# Side-chain changes in a minibinder against an anti-sigma factor antagonist

The target is an anti-sigma factor antagonist from Desulfovibrionaceae. Its binding site is mostly helical and mixes hydrophobic and polar side chains.

Target sequence: MEKLTLTHVGNALMLRYVGEITLEITGDLKRRLDAELDGNSVGTVVIDLSDVTFMDSSGIGFLVSVNTRMRSAGRSFYLYRLSKPVEKTLGLVQLLQFFQILADETALAAVCA

Starting 93-residue minibinder: SELREAVKKLIRRIKERAEGSDPPWHRVADVMAALIDMGEPDAAVEVLFFQLGPRADEARERFRRALEEGDLEELERVFAELFDLVEEVYFNN

This is the structural model for those sequences.
Amino acid sequence: MEKLTLTHVGNALMLRYVGEITLEITGDLKRRLDAELDGNSVGTVVIDLSDVTFMDSSGIGFLVSVNTRMRSAGRSFYLYRLSKPVEKTLGLVQLLQFFQILADETALAAVCA
Amino acid sequence: SELREAVKKLIRRIKERAEGSDPPWHRVADVMAALIDMGEPDAAVEVLFFQLGPRADEARERFRRALEEGDLEELERVFAELFDLVEEVYFNN
């Protein structure tokens, strides 16, 4: 079972990760994401965090880094389905409102079209 | 780079001031440090601007202009102001 899934849906790139996002894996996540962005015309990145069980400051930094990269290119970045641990961690560092978070599948479908 | 080193200095000051205190500023500084390690000092500063909210709007414009013009003295003054805002918002109440 693959912990990382990258899927193209319309002009969106969906990243889904299962498990803990910490320093040990953020380099690989960035490398995999960069390869997809460099090889394709991608207007939107969505990260599904529903099965992420833990995130430290490196994981949060990765999310901020992707958000900044997309905004600088005039493109869109969203989070989708925060697990309880992720929601709590982002809340404790007061960065929940830093991100645009998709509320449901309807909102997700709208940004992937 | 000059920006990277200036941001590292600011992070150190925030961590020192937050020593013995519980979040959020120690956690914010850790996120900023992670962004420095990724080679993203401007993103690190954007996190800080976000945390300070509208109070930092003028400093955000001065930061942008200082970067565009390469004005290192102004950059240092902006960072001193940002640290003063951190003190006001989170440590003097």
């Amino acid at each position: 079972m693959e912990k990382l899934t990258l899927t193209h849906v319309g002009n969106a790139l969906m990243l889904r990760y299962v498990g803990e996002i910490t320093l040990e894996i953020t380099g690989d996540l960035k490398r995999r994401l960069d390869a997809e962005l460099d090889g394709n015309s991608v207007g939107t990145v969505v990260i599904d965090l529903s099965d992420v069980t833990f995130m430290d400051s490196s994981g949060i930094g990765f999310l901020v880094s992707v958000n900044t990269r997309m905004r600088s290119a005039g493109r869109s970045f969203y989070l989708y389905r925060l697990s309880k641990p992720v929601e709590k961690t982002l809340g404790l560092v007061q960065l929940l409102q830093f991100f645009q978070i998709l509320a449901d599948e309807t909102a997700l479908a709208a940004v992937c079209a | 780079s000059e920006l990277r080193e200036a941001v590292k200095k600011l992070i150190r000051r925030i961590k020192e001031r937050a020593e013995g205190s519980d979040p959020p500023w120690h956690r914010v500084a850790d996120v900023m440090a992670a962004l420095i390690d990724m080679g993203e000092p401007d993103a690190a500063v954007e996190v800080l601007f976000f945390q300070l909210g509208p109070r930092a709007d003028e400093a955000r414009e001065r930061f942008r202009r200082a970067l565009e013009e390469g004005d290192l003295e102004e950059l240092e003054r902006v960072f001193a102001e940002l640290f003063d805002l951190v003190e006001e918002v989170y440590f003097n109440n």

Initially, binder helix 2 lies along target S57 to S65 and also reaches L92 to Q94, while binder helix 3 meets target V64, T68 and the region around L95 and F98. All structures and effects on binding described here come from computation, not experiment. Each variant is built on, and compared with, the best design so far, called the working design.

## L35T, M38L and A43G

Together, L35T, M38L and A43G are expected to enhance affinity. In helix 2, T35 keeps target V64 and S65, L38 keeps target F62 and adds K30 and S65, and both leave G61. In helix 3, G43 only grazes target T68, where alanine rested. Binder E40 exchanges its hydrogen bond to target S65 for a salt bridge with K30. No single change can be credited, and all three enter the working design.

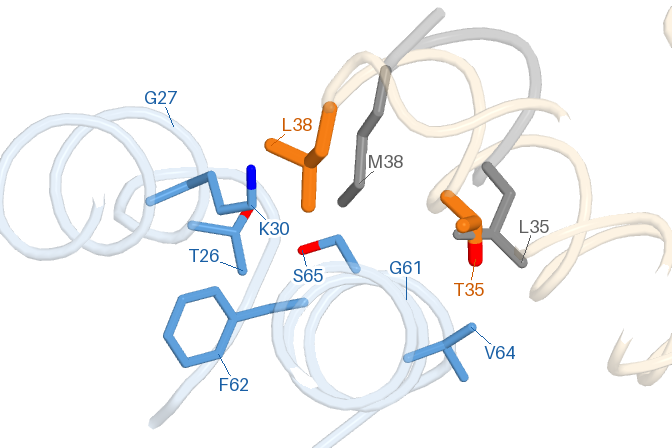
M38L and L35T, with old side chains gray, new ones orange, and target residues including K30, F62 and S65 blue. Each close-up shows one of several predicted models, with close polar atoms joined by dashes; the text follows the consensus of the predictions, so the two can differ.

## V31L, E40T and F50M

Combining V31L, E40T and F50M is expected to reduce affinity greatly. In helix 2, L31 retains target I60 but loses S57, perhaps because leucine fits poorly there. Loop residue T40 hydrogen-bonds to target S65 but gives up the K30 salt bridge, while M50 in helix 3 keeps phenylalanine's partners. The variant is dropped.

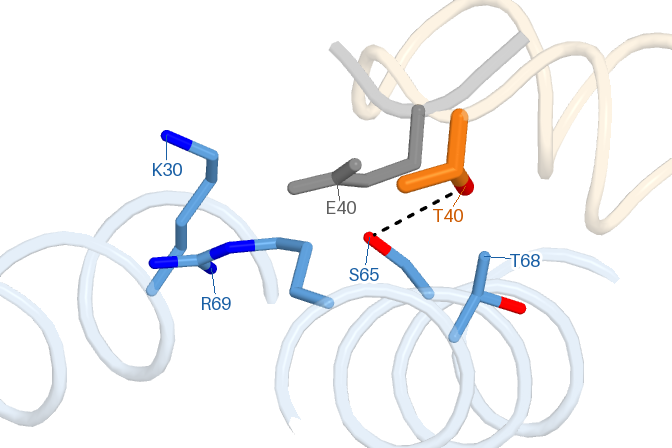
E40T beside target K30, S65, T68 and R69.

## E40D and F50H

With E40D and F50H, predicted affinity is essentially unchanged. The shorter D40 loses the salt bridge to target K30 and hydrogen-bonds to T68. H50 preserves the ring's contacts with target L95, Q97 and F98 and adds a hydrogen bond to the Q94 backbone. Gains and losses may cancel, or each may be small. Neither change is kept.

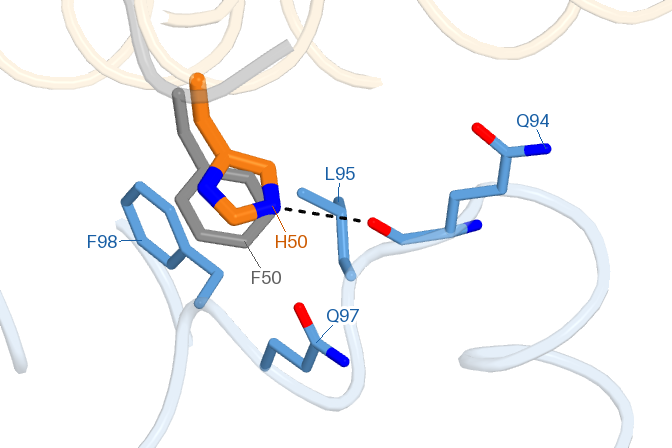
F50H among target Q94, L95, Q97 and F98.

## E40D and F83Y

Pairing E40D with F83Y is also expected to leave affinity about the same. D40 again trades target K30 for a hydrogen bond to T68, and position 83, in helix 5, makes no lasting target contact with either ring. This suggests that the salt bridge is replaceable. The working design stands.

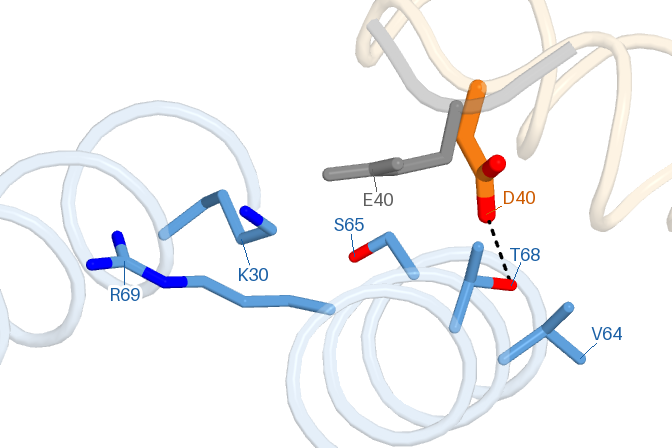
E40D near target K30, S65 and T68.

## D42E, F50H and R64H

The variant carrying D42E, F50H and R64H is expected to enhance affinity. H50 again hydrogen-bonds to the target Q94 backbone, and binder E46 gains target F98. Binder E42 in helix 3 only brushes target T68, and binder position 64 in helix 4 has no steady contact before or after. Since F50H brought no predicted gain alongside E40D, the contacts do not fully explain the result. All three changes are carried forward.

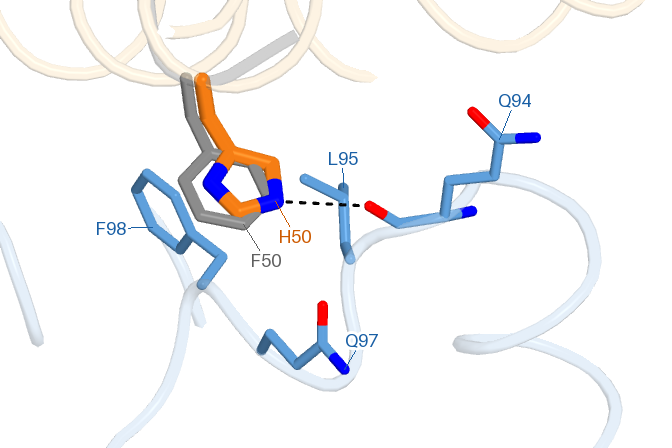
F50H with target Q94, L95, Q97 and F98.

## R27Q, A34E and T35I

In helix 2, R27Q, A34E and T35I are expected to reduce affinity. Q27 keeps target V93, E34 gains a hydrogen bond to target S58, and I35 swaps target S65 for G61. Placing a charge where alanine scarcely met the target may cost more in lost hydration than the bond repays, though this is not tested separately. The changes are discarded.

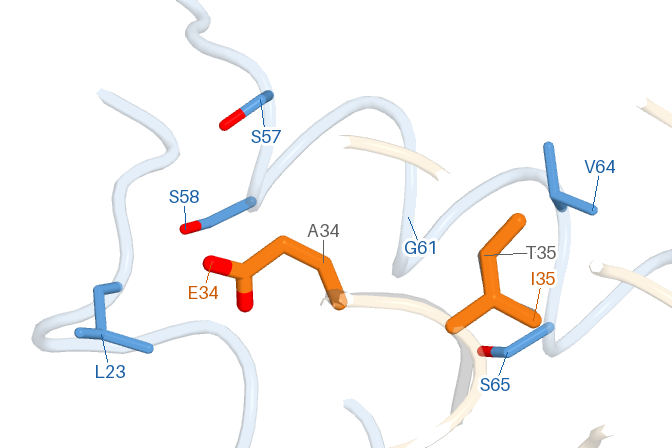
T35I and A34E opposite target S57, S58, G61, V64 and S65.

## L38F, E40S and H50Q

Reduced affinity is expected from L38F, E40S and H50Q. F38 loses target S65, and the short S40 retains only S65, leaving target K30, T68 and R69. Q50 loses target Q97 and the bond to the Q94 backbone. Thinner contact at all three positions plausibly accounts for the decline, and the working design is retained.

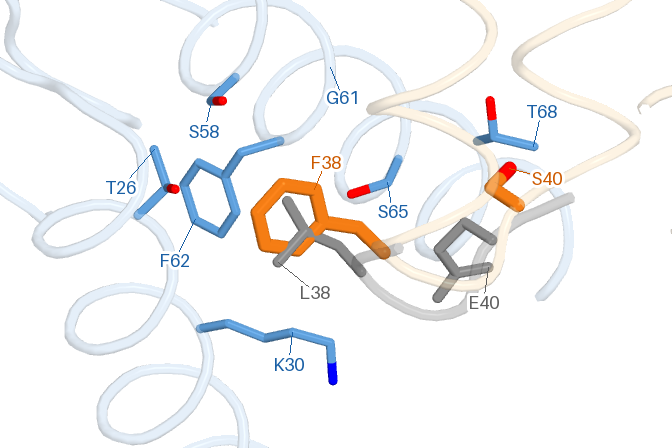
L38F and E40S facing target T26, K30, F62, S65 and T68.

## T35S and L38Y

The pair T35S and L38Y is expected to reduce affinity. S35 exchanges target S65 for G61. Y38 hydrogen-bonds to target T26 and, through its own backbone, to K30, but binder E40 loses its salt bridge and its contacts with target S65 and T68. The bulky ring may displace the neighbouring loop. Neither change is adopted.

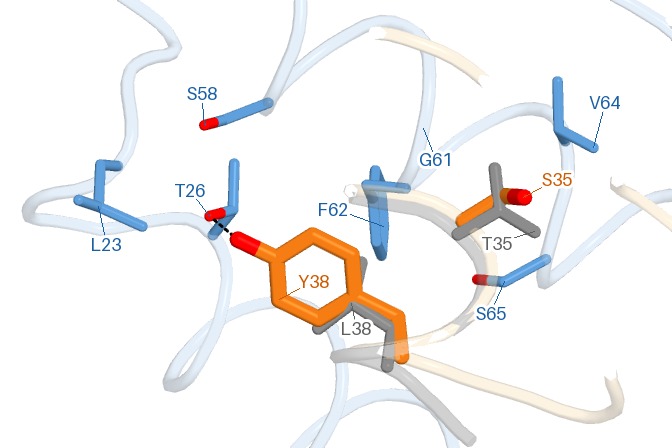
L38Y and T35S near target T26, G61, F62, V64 and S65.

## P24L and Q51L

The pair P24L and Q51L is expected to enhance affinity. In helix 2, P24 has no stable target contact in the working design, whereas L24 rests against target V93 and Q94. In helix 3, L51 replaces a hydrogen bond to the target V93 backbone with packing against Q94. Nonpolar coverage of this patch probably outweighs the lost bond, although the leucines' contributions cannot be separated. Both join the working design.

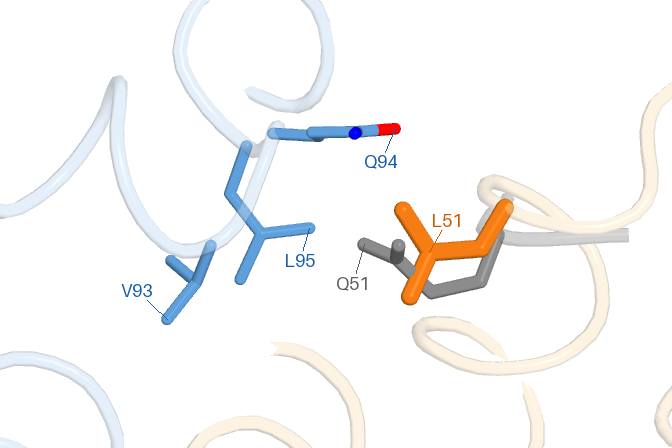
Q51L beside target V93, Q94 and L95.

## T35V, H50Y and E68A

Little difference in affinity is expected from T35V, H50Y and E68A. V35, shaped like threonine, keeps target V64 and trades S65 for G61. Y50 maintains histidine's packing, with its hydrogen bond going to the backbone of target F98 instead of Q94. Binder position 68, in helix 4, stays out of steady contact. Similar shapes appear tolerated, but nothing is carried forward.

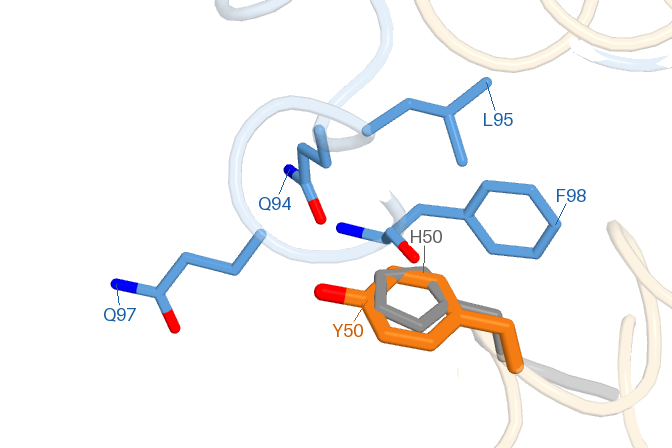
H50Y among target Q94, L95, Q97 and F98.

## R27N, V28M and L38Y

Introducing R27N, V28M and L38Y into helix 2 is expected to reduce affinity. N27 largely withdraws from target V93, while M28 reaches V93 and L95. Y38 again hydrogen-bonds to target T26, and binder E40 again loses its salt bridge. The repetition suggests that tyrosine disturbs this corner of the interface. The variant is set aside.

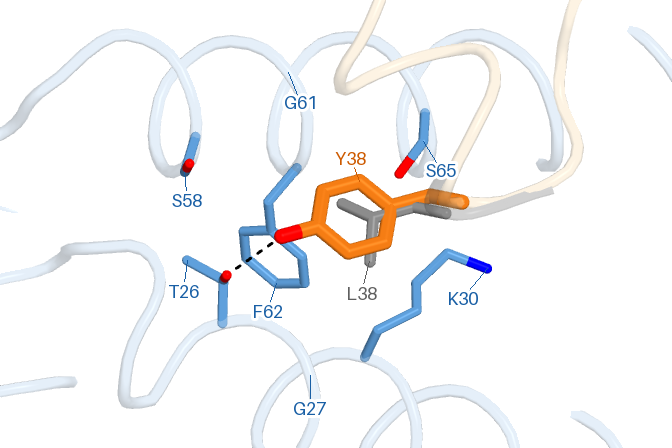
L38Y next to target T26, K30, G61, F62 and S65.

## L24A, V28T and H50R

L24A, V28T and H50R are together expected to reduce affinity. A24 no longer reaches target V93 or Q94, and T28 loses a marginal contact with V93. R50 hydrogen-bonds to target Q97 but leaves L95 and the Q94 backbone. Uncovering this patch is a likely cause, and the working design stays as it is.

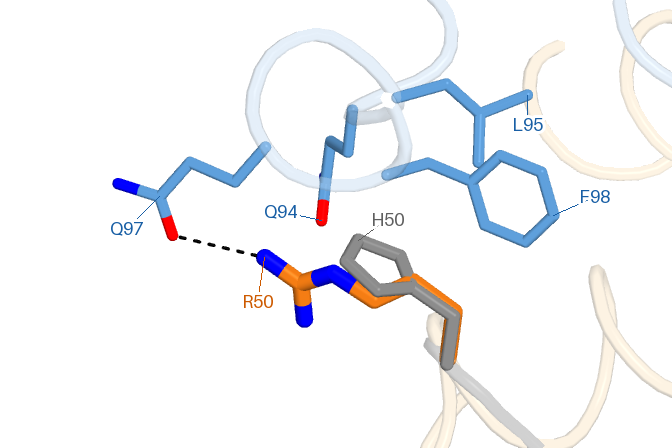
H50R with target Q94, L95, Q97 and F98.

## E40Q and L51F

Affinity is expected to hold roughly steady with E40Q and L51F. Neutral Q40 loses the salt bridge yet still lies against target S65, T68 and R69, suggesting that the charge is not essential. F51 adds target L95 as binder V47 loses it, possibly an even exchange. Neither change is retained.

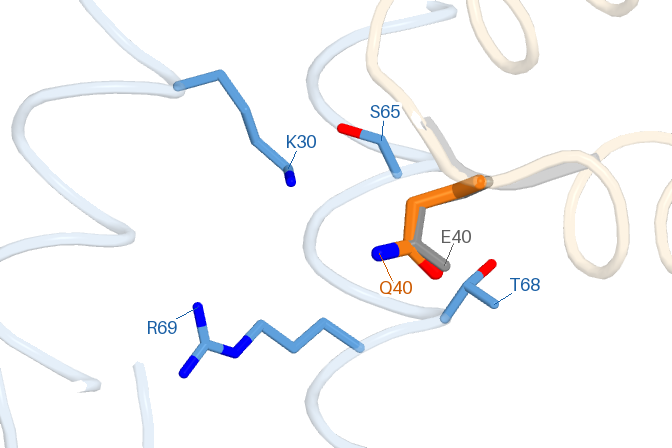
E40Q beside target K30, S65, T68 and R69.

## T35L and L51K

The combination of T35L and L51K is expected to reduce affinity. The restored L35 regains target G61, but binder L38 loses target S65, and binder E40 loses target T68 and R69. K51 hydrogen-bonds to target Q94 in place of leucine's packing. Crowding at 35, lost nonpolar contact at 51, or both could be responsible. The variant is dropped.

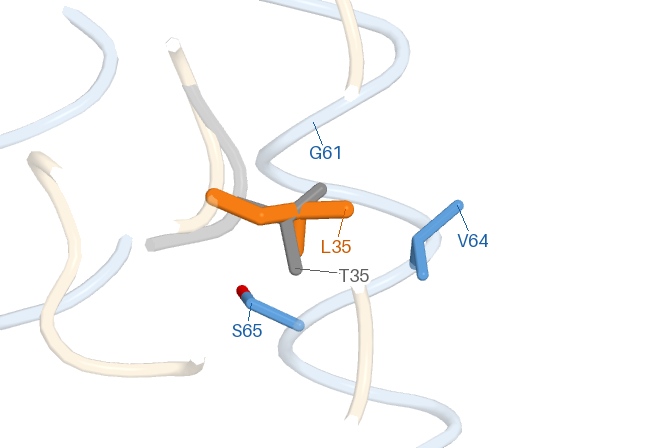
T35L opposite target G61, V64 and S65.

## D30E, V47I and L51F

With D30E, V47I and L51F, no clear shift in affinity is expected. Binder E30 in helix 2 hydrogen-bonds to target S57, which aspartate hardly reached. In helix 3, I47 keeps target V64 and F98 but loses L95, which F51 picks up. Contact seems mostly redistributed, and the working design is unchanged.

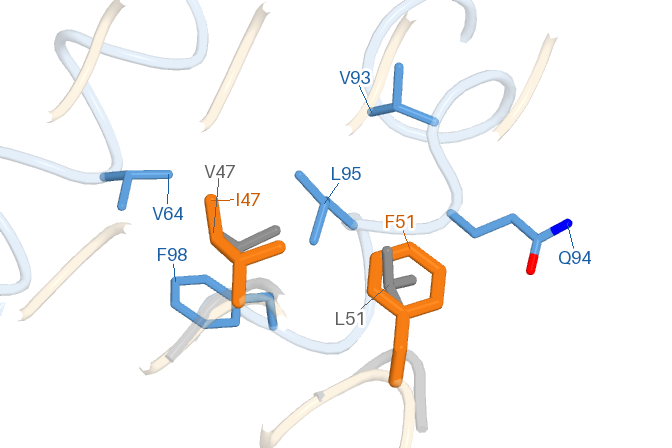
V47I and L51F near target V64, Q94, L95 and F98.

## V31S, H50I and L51M

V31S, H50I and L51M are expected to reduce affinity sharply. S31 loses target S57 and places a polar group against hydrophobic I60. I50 loses target Q97 and the Q94 backbone bond, while M51 keeps Q94. Binder E46 and V47 also lose target F98. Poorer packing on both helices may explain the fall, despite new hydrogen bonds elsewhere. These changes are rejected.

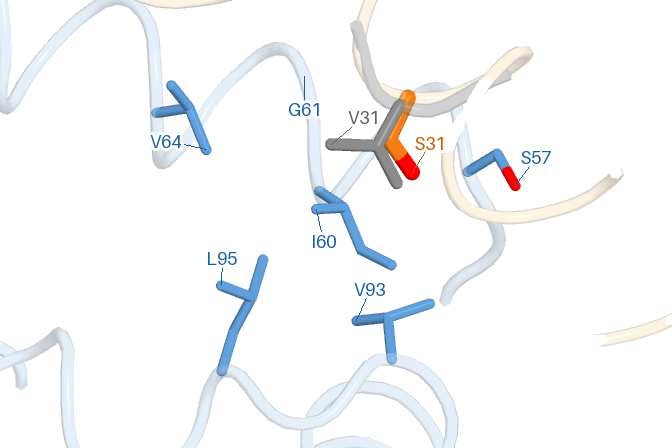
V31S beside target S57, I60, G61 and V64.

## The final design and what the target favors

The best design carries P24L, L35T, M38L, D42E, A43G, F50H, Q51L and R64H. Together they are expected to enhance affinity greatly over the start, and the interface is modelled with confidence.

Final sequence: SELREAVKKLIRRIKERAEGSDPLWHRVADVMAATIDLGEPEGAVEVLFHLLGPRADEARERFHRALEEGDLEELERVFAELFDLVEEVYFNN

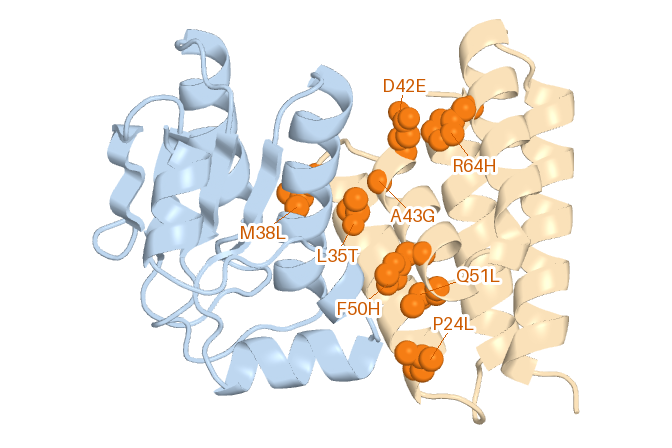
The final complex, with the target pale blue, the binder pale orange, and side chains that differ from the start as orange spheres.

On binder helix 2, the predictions favor leucine at 24 over target V93 and Q94, valine at 31 against S57 and I60, compact threonine or valine at 35 against V64, and leucine at 38 against K30, F62 and S65. Loop position 40 accepts glutamate, aspartate or glutamine along target S65 and T68, with the salt bridge apparently optional. On helix 3, they favor a branched hydrophobic residue at 47 against target V64 and F98, a ring at 50 across L95, Q97 and F98, and leucine or phenylalanine at 51 against Q94.

The predictions argue against replacing binder V31, as both of the steepest declines did. They also disfavor aromatics at 38, leucine or isoleucine at 35, serine or threonine at 40, non-aromatic residues at 50 and lysine at 51. These preferences are inferred from grouped changes. Overall, well-fitted packing appears more useful here than extra hydrogen bonds, which repeatedly form without any predicted gain in affinity.